# A nanobody interface with the toxin of a toxin-antitoxin system

A glutamate on one loop of the target is a meeting point for the binder: a framework arginine pairs with its charge, while a framework phenylalanine and a CDR3 leucine lie against it. The target is the toxin component of a toxin-antitoxin system from Alphaproteobacteria, or possibly one domain of that protein, and the binder is a nanobody (VHH) of 123 residues. All structures and binding outcomes described here come from computation, and none has been measured.

Target sequence: MEIEFDPAKDEANRQKHGVGLSLALVVLSNLVGEIPDERHDYGEARINGFGLVVGRLYVCTYTLRGEVFRVISVRKANKREQSKWLSA

Starting nanobody: DVQLVESGGGLVQPGGSLRLSCAASGRTFDILRMGWFRQAPGKEREFIGAILWSVGFTYYALSEKGRFTISRDNSKNTLYLQMNSLRPEDTAVYYCAARSKGGSSGRGLFDYWGQGTLVTVSS

The two are predicted to dock like this:
Amino acid sequence: MEIEFDPAKDEANRQKHGVGLSLALVVLSNLVGEIPDERHDYGEARINGFGLVVGRLYVCTYTLRGEVFRVISVRKANKREQSKWLSA
Amino acid sequence: DVQLVESGGGLVQPGGSLRLSCAASGRTFDILRMGWFRQAPGKEREFIGAILWSVGFTYYALSEKGRFTISRDNSKNTLYLQMNSLRPEDTAVYYCAARSKGGSSGRGLFDYWGQGTLVTVSS
């Protein structure tokens, strides 16, 4: 699995959420859901992928560039998101 | 697991149109995303686009010029690729691919692949 990201976004994510964007490798390898991110149009579609990291739900925002994920953010899922994607 | 079978390939003249189908079977309710790829002889595999299965949201490669349209029939678990204004450069084997929920044993965007269907665009 191939991911890429902007180093400035990686640093911002570490400061805001306590994790680096490279964590997306694990999130995207363990997906339980994907939905479009309709908040902004930056010239390409953005997607929110929800996946498990050691049993905890995370969400990453990304665009798809061929077989490469361009990762924008990674954070722990909030309670509403956990209820939606882990209710099984 | 998920099985994918492409159909609809064949010989078509430049400027023509063709619709490819991909029938999914097996654990289809676990499908998160399906997509189309192609590979021309001697070239790397090229992403065309994908669809988020449950919501029907489509996404295309940045290089896509608007000649191809992805759609689905959720009731038949079938993905479509409508190709218009075909050119000789579109000659390739076209692959359907899917990503399912849960842990992925593969390292790519998609876990399941069809065998491909050949499209030849020639006078």

Residues are numbered sequentially along each chain, not by an antibody scheme. The glutamate is target E67, and its partners in the starting nanobody are R45, F37 and L109. Elsewhere, CDR1 and CDR2 cover the target strand from V32 to P36, and CDR3 follows target L28 to L31, where a helix gives way to a loop. Each candidate carries a single swap and is compared with the baseline, meaning the best design up to that point.

## The helix end and the adjoining strand

The first candidate, S104→F in CDR3, ranks about level with the starting design. The serine rests against target S29, and the two share a backbone hydrogen bond. Phenylalanine only grazes S29, and binder L32 loses its contact with target V32. The contacts do not explain why these losses carry no apparent cost, and the baseline stays as it is.

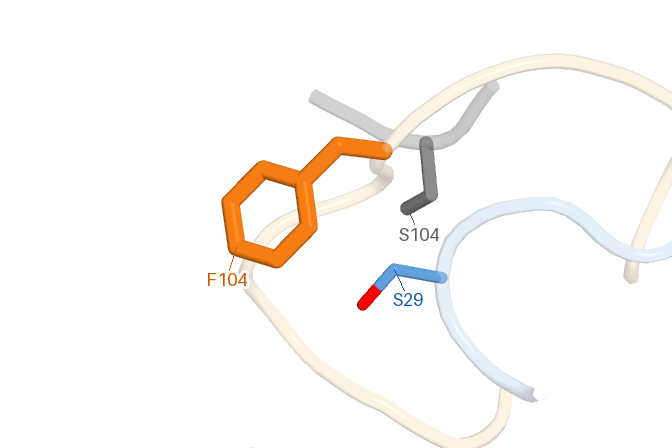
The S104→F swap beside target S29, with the old side chain in gray, the new one in orange and the target in blue. Throughout, dashed lines are the polar contacts of just the one model drawn; the text counts only contacts that most of the models share.

In CDR1, L32→S is expected to reduce affinity sharply. The leucine lies across target L31, V32 and G33, where the loop enters the strand. With serine there, the nanobody cannot be placed on the target with confidence. A small polar side chain probably cannot supply the nonpolar cover that this patch needs.

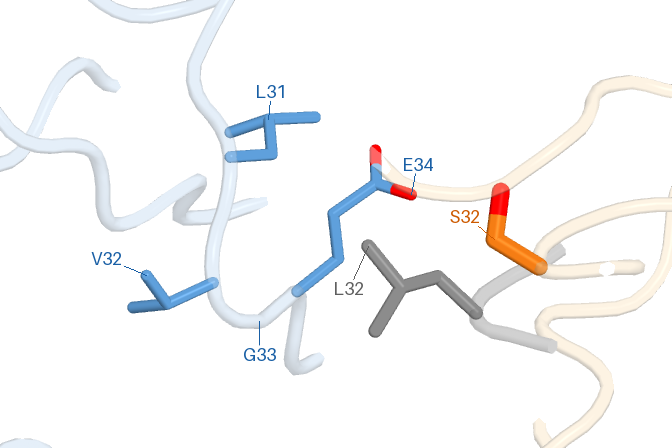
The L32→S swap, shown with target L31, V32, G33 and E34.

The CDR2 swap F57→Y leaves predicted affinity essentially unchanged. Either ring sits against target P36 and A45, so the added hydroxyl seems to contribute little. Binder L32 again parts from target V32 without an evident penalty, and the baseline keeps phenylalanine.

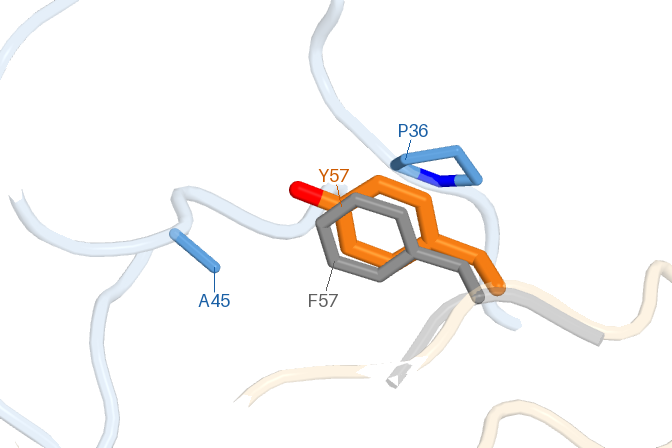
The F57→Y swap next to target P36 and A45.

A candidate with K101→F in CDR3 ranks lower. The lysine only brushes target L31 and V32, whereas the ring settles against V32. That gain comes with losses nearby: binder L32 leaves target V32, binder R99 leaves target L31, and binder S104 gives up its backbone hydrogen bond to target S29. The bulky ring may win its place by displacing its neighbours.

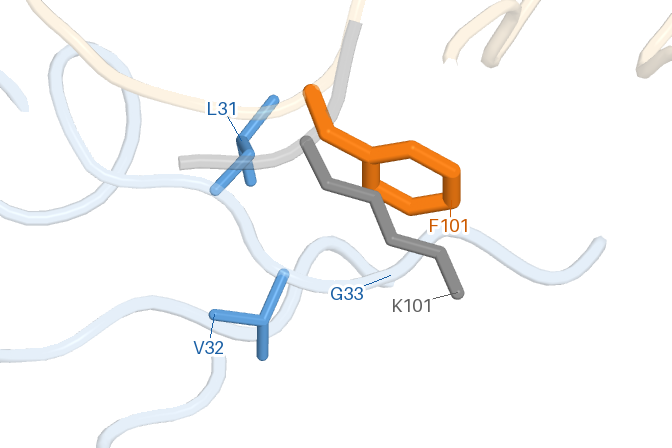
The K101→F swap with target L31, V32 and G33.

## CDR3 at the glutamate loop and the helix end

With L109→R, the candidate ranks about the same as the baseline. Leucine touches target L64, E67 and F69. Arginine keeps E67 and F69, exchanges L64 for target E2, and forms both a salt bridge with E67 and a hydrogen bond to its backbone. Meanwhile, binder L32 loses target V32. The new polar bonds may only repay the cost of taking charged groups out of water, and the swap is not retained.

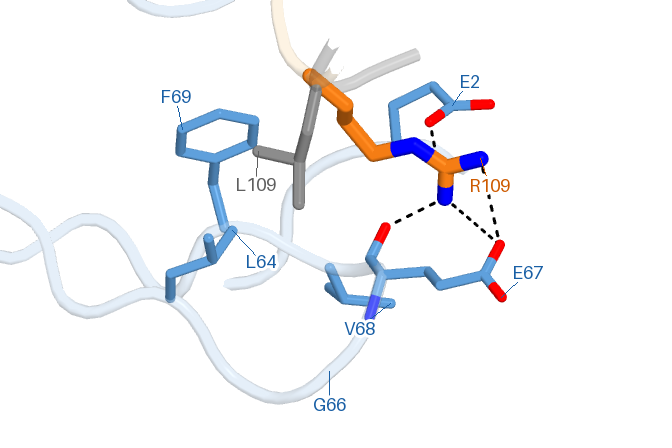
The L109→R swap among target E2, L64, E67 and F69.

G103→S is expected to enhance affinity, and this candidate becomes the baseline. Glycine and serine both make only glancing contact with target S29 and N30, so the contacts at this position do not account for the gain. Serine allows fewer backbone conformations than glycine and may help hold CDR3 in its bound shape.

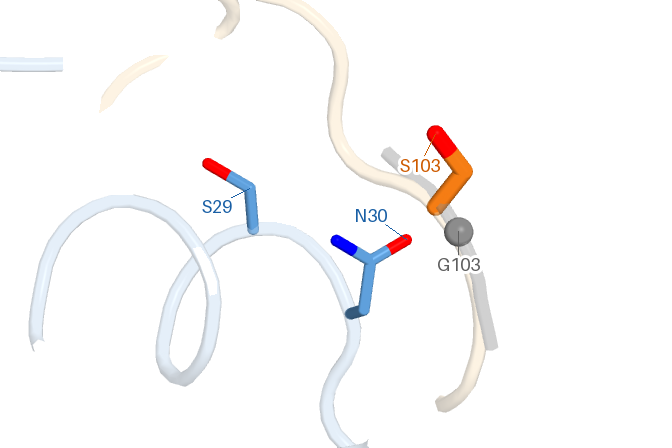
The G103→S swap near target S29 and N30.

Against this baseline, R99→Y ranks far lower. The arginine donates a hydrogen bond to the backbone of target L28 and leans on target L31, while tyrosine keeps only the L31 contact. Also lost are the backbone hydrogen bond between binder G102 and target L31, the hydrogen bond from binder R33 to target Y62, and the contact of binder F47 with target L64. A rigid ring apparently cannot reproduce the reach of arginine.

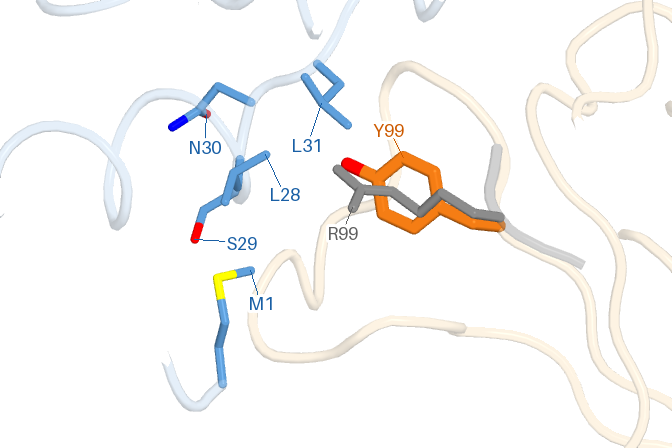
The R99→Y swap with target M1 and L28 to L31.

Reversing the charge with R99→E is also expected to reduce affinity greatly. Glutamate has no stable contact with the target, and its carboxylate cannot donate the hydrogen bond that arginine gives to the backbone of target L28. Binder G106 gains a backbone hydrogen bond with target M1, but binder R33, G102 and S104 lose their hydrogen bonds to target Y62, L31 and S29, respectively. This suggests that R99 helps align the CDR3 residues that follow it.

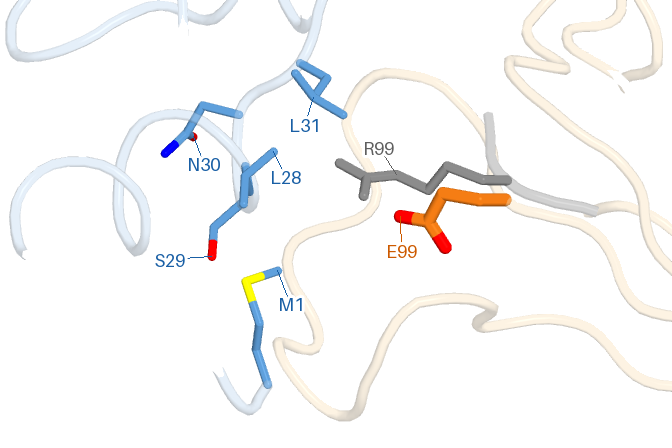
The R99→E swap, shown with target M1, L28, S29, N30 and L31.

S104→F, now made with serine at binder position 103, ranks lower than the baseline. As before, the backbone hydrogen bond and close contact with target S29 give way to a marginal touch. The same local change is neutral in the starting design, so the effect depends on its context. Perhaps a loop without the neighbouring glycine has less freedom to accommodate the ring.

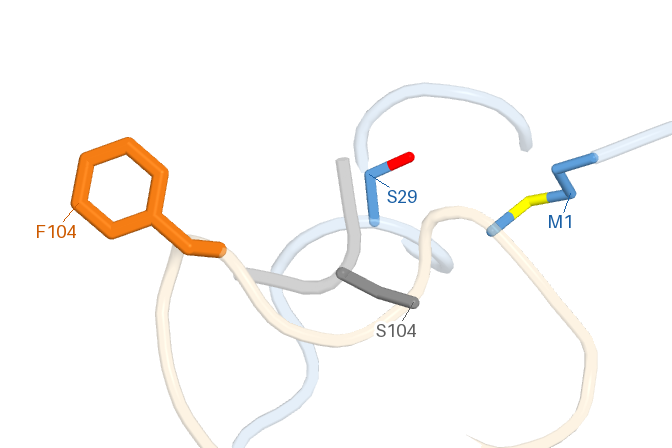
The S104→F swap with target M1 and S29.

## The surface around target L31 and V32

Enlarging the CDR1 leucine through L32→W gives a candidate that ranks far lower. The fit of leucine over target L31, V32 and G33 is replaced by an uncertain binding arrangement, so no new contacts can be assigned. Tryptophan is largely nonpolar, which suggests that size and shape matter here along with hydrophobicity.

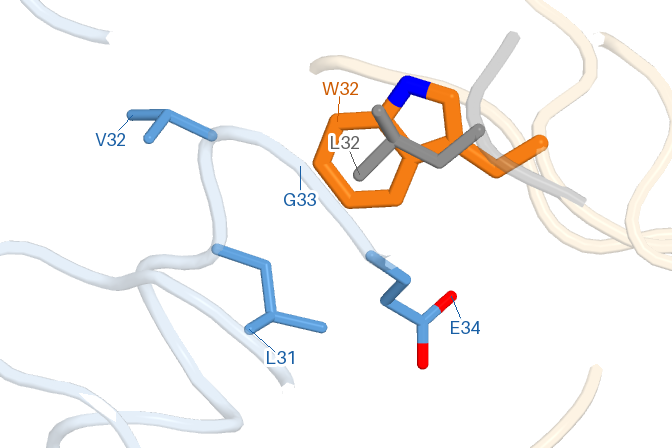
The L32→W swap beside target L31 to E34.

A large reduction in affinity is likewise predicted for L32→R. Although target E34 is close enough to suggest a charge pair, no reliable placement of the nanobody emerges. A long, charged side chain seems a poor substitute for leucine on the nonpolar surface of target L31, V32 and G33.

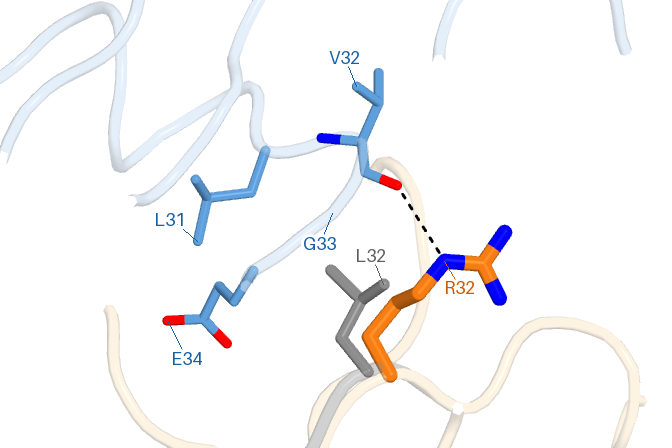
The L32→R swap with target L31, V32, G33 and E34.

The R99→Q candidate ranks far below the baseline. Glutamine preserves the hydrogen bond to the backbone of target L28 but loses the contact with L31, and the nanobody shifts on the target. Binder F37 and R45 disengage from target E67, and binder F47 moves from target L64 to E67. Binder R33 and V55 pick up target F69 and P36, respectively. Since tyrosine keeps only the packing and glutamine only the hydrogen bond, arginine is probably favored because it provides both, though its charge may also matter.

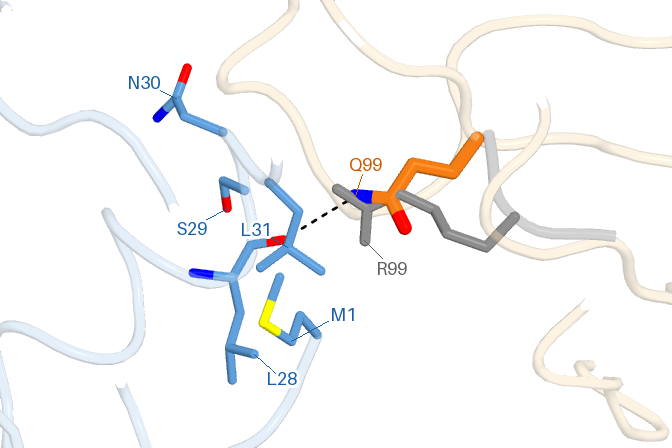
The R99→Q swap near target M1 and L28 to L31.

K101→N is expected to reduce affinity. In the current baseline the lysine rests on target V32, and asparagine does too, so the contacts leave the result unexplained. Both phenylalanine and asparagine remove a flexible, positively charged side chain, and either property could be useful on a site rich in glutamates.

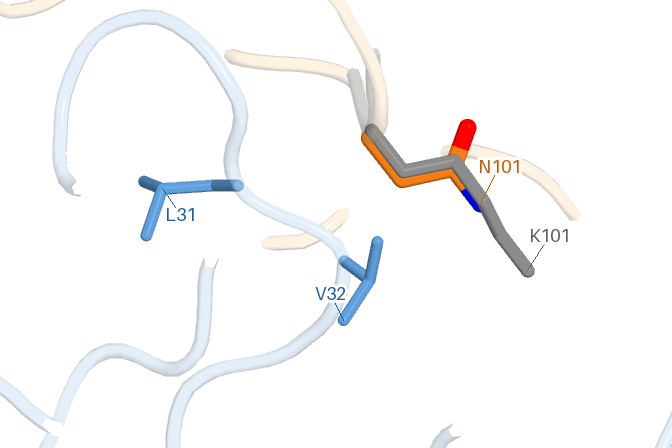
The K101→N swap next to target L31 and V32.

## CDR2 and the patch at target I47 and L64

Y59→L ranks higher and joins G103→S in the baseline. The tyrosine contacts target A45, I47 and L64, while leucine keeps I47 and L64 and lets go of A45. A branched aliphatic side chain may fit these aliphatic strand residues more comfortably than a ring bearing a hydroxyl. Touching more of the target does not necessarily make a residue the better choice.

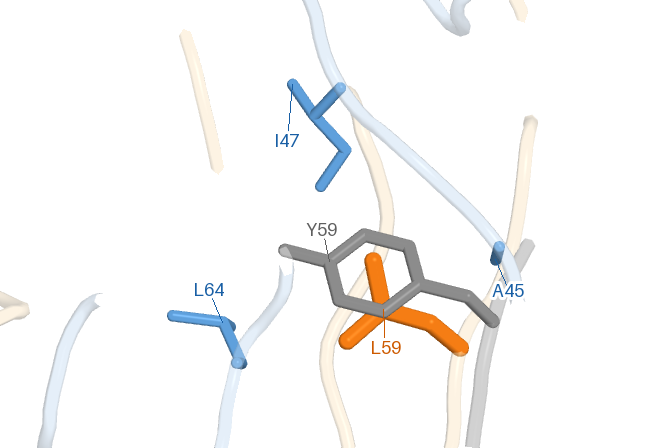
The Y59→L swap with target A45, I47 and L64.

## The stretch from target S29 to G33

The conservative swap L32→M is expected to reduce affinity. Methionine still covers target L31 and G33 but misses V32. In addition, binder R33 loses its hydrogen bond to target Y62, and binder L52 draws away from target E34. The penalty is milder than with serine, tryptophan or arginine, consistent with a preference for a medium-sized nonpolar residue, ideally with the branched shape of leucine.

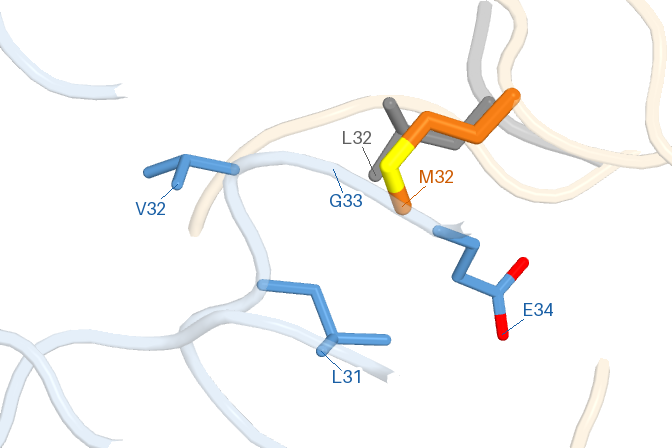
The L32→M swap beside target L31, V32, G33 and E34.

Removing a side chain through S104→G yields a candidate that ranks lower. The backbone hydrogen bond with target S29 survives, but binder S103 loses the hydrogen bond that it makes to target N30 in this baseline. Glycine may loosen this part of CDR3. Taken with the phenylalanine results, serine appears to offer some restraint without much bulk.

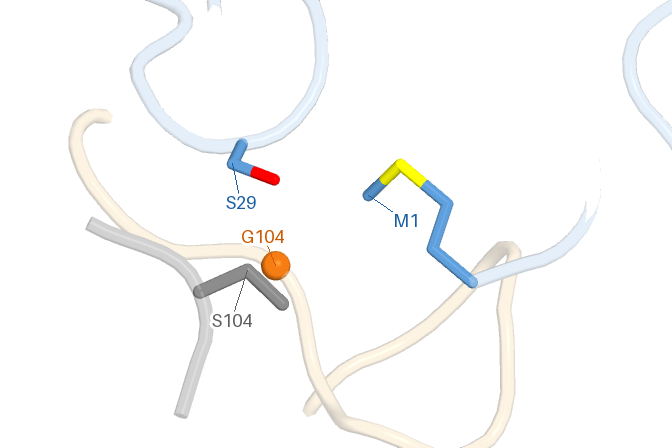
The S104→G swap near target M1 and S29.

## The surface around target F69

L109→P is expected to enhance affinity and is carried into the baseline. Proline retains the leucine's contacts with target L64, E67 and F69 and adds V68. Around it, binder R33 reaches target F69, binder L59 reaches target A45, and binder W113 meets target E67, although binder L32 loses target V32. The compact ring, which also restricts the backbone, may seat CDR3 more closely than either leucine or arginine can.

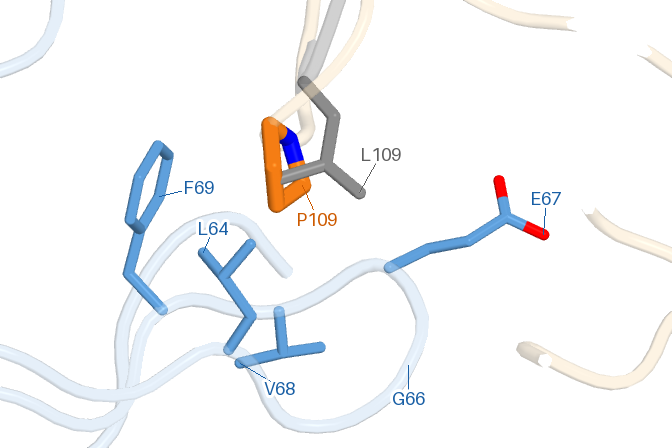
The L109→P swap among target L64, G66, E67, V68 and F69.

In CDR1, R33→L ranks far lower. The arginine forms a salt bridge with target E34, donates a hydrogen bond to Y62 and lies against F69. Leucine does none of this and merely skims target E34 and L64. Binder L52 and L59 also lose their contacts with target E34 and A45, respectively. Charge, hydrogen bonding and reach all change together, so their separate contributions cannot be resolved.

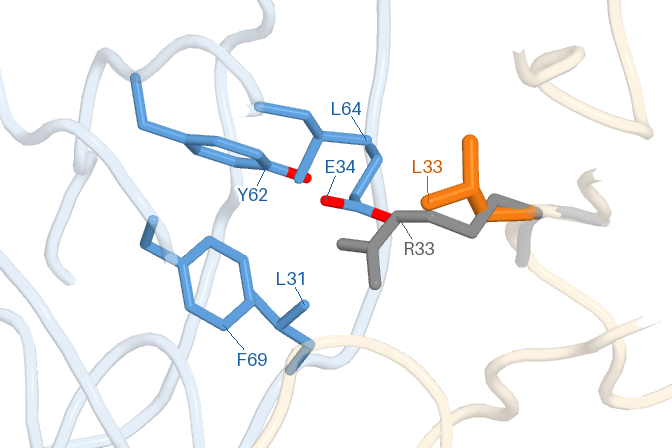
The R33→L swap with target L31, E34, Y62, L64 and F69.

## The interface as a whole

The best design combines G103→S, Y59→L and L109→P. It ranks far higher than the starting nanobody, and its interface is predicted with confidence.

Final nanobody: DVQLVESGGGLVQPGGSLRLSCAASGRTFDILRMGWFRQAPGKEREFIGAILWSVGFTLYALSEKGRFTISRDNSKNTLYLQMNSLRPEDTAVYYCAARSKGSSSGRGPFDYWGQGTLVTVSS

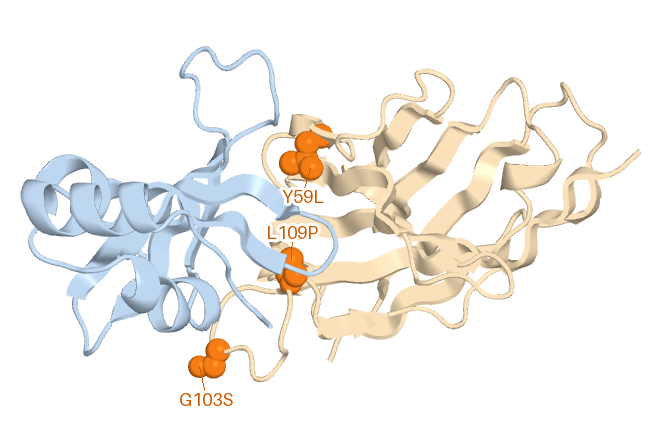
The whole final complex, with the target in pale blue, the binder in pale orange and the side chains changed by G103→S, Y59→L and L109→P as orange spheres.

The predictions favor a binder built around L32, R33 and R99. Position 32 calls for a medium-sized, branched nonpolar side chain over target L31 and G33. Position 33 suits an arginine that pairs with target E34 and reaches Y62, and position 99 an arginine that both bonds to the backbone of target L28 and rests on L31. Binder F37, R45, F47 and L52 also line the interface, but no swap tests them.

Around this core, the predictions favor leucine at binder position 59 against target I47, proline at 109 against target L64 and E67 to F69, lysine at 101, and serines at 103 and 104 beside the helix end. Phenylalanine and tyrosine serve about equally at 57. The predictions weigh against replacing either core arginine, against small polar, charged or oversized residues at 32, against phenylalanine at 101 or at 104 next to S103, and against glycine at 103 or 104.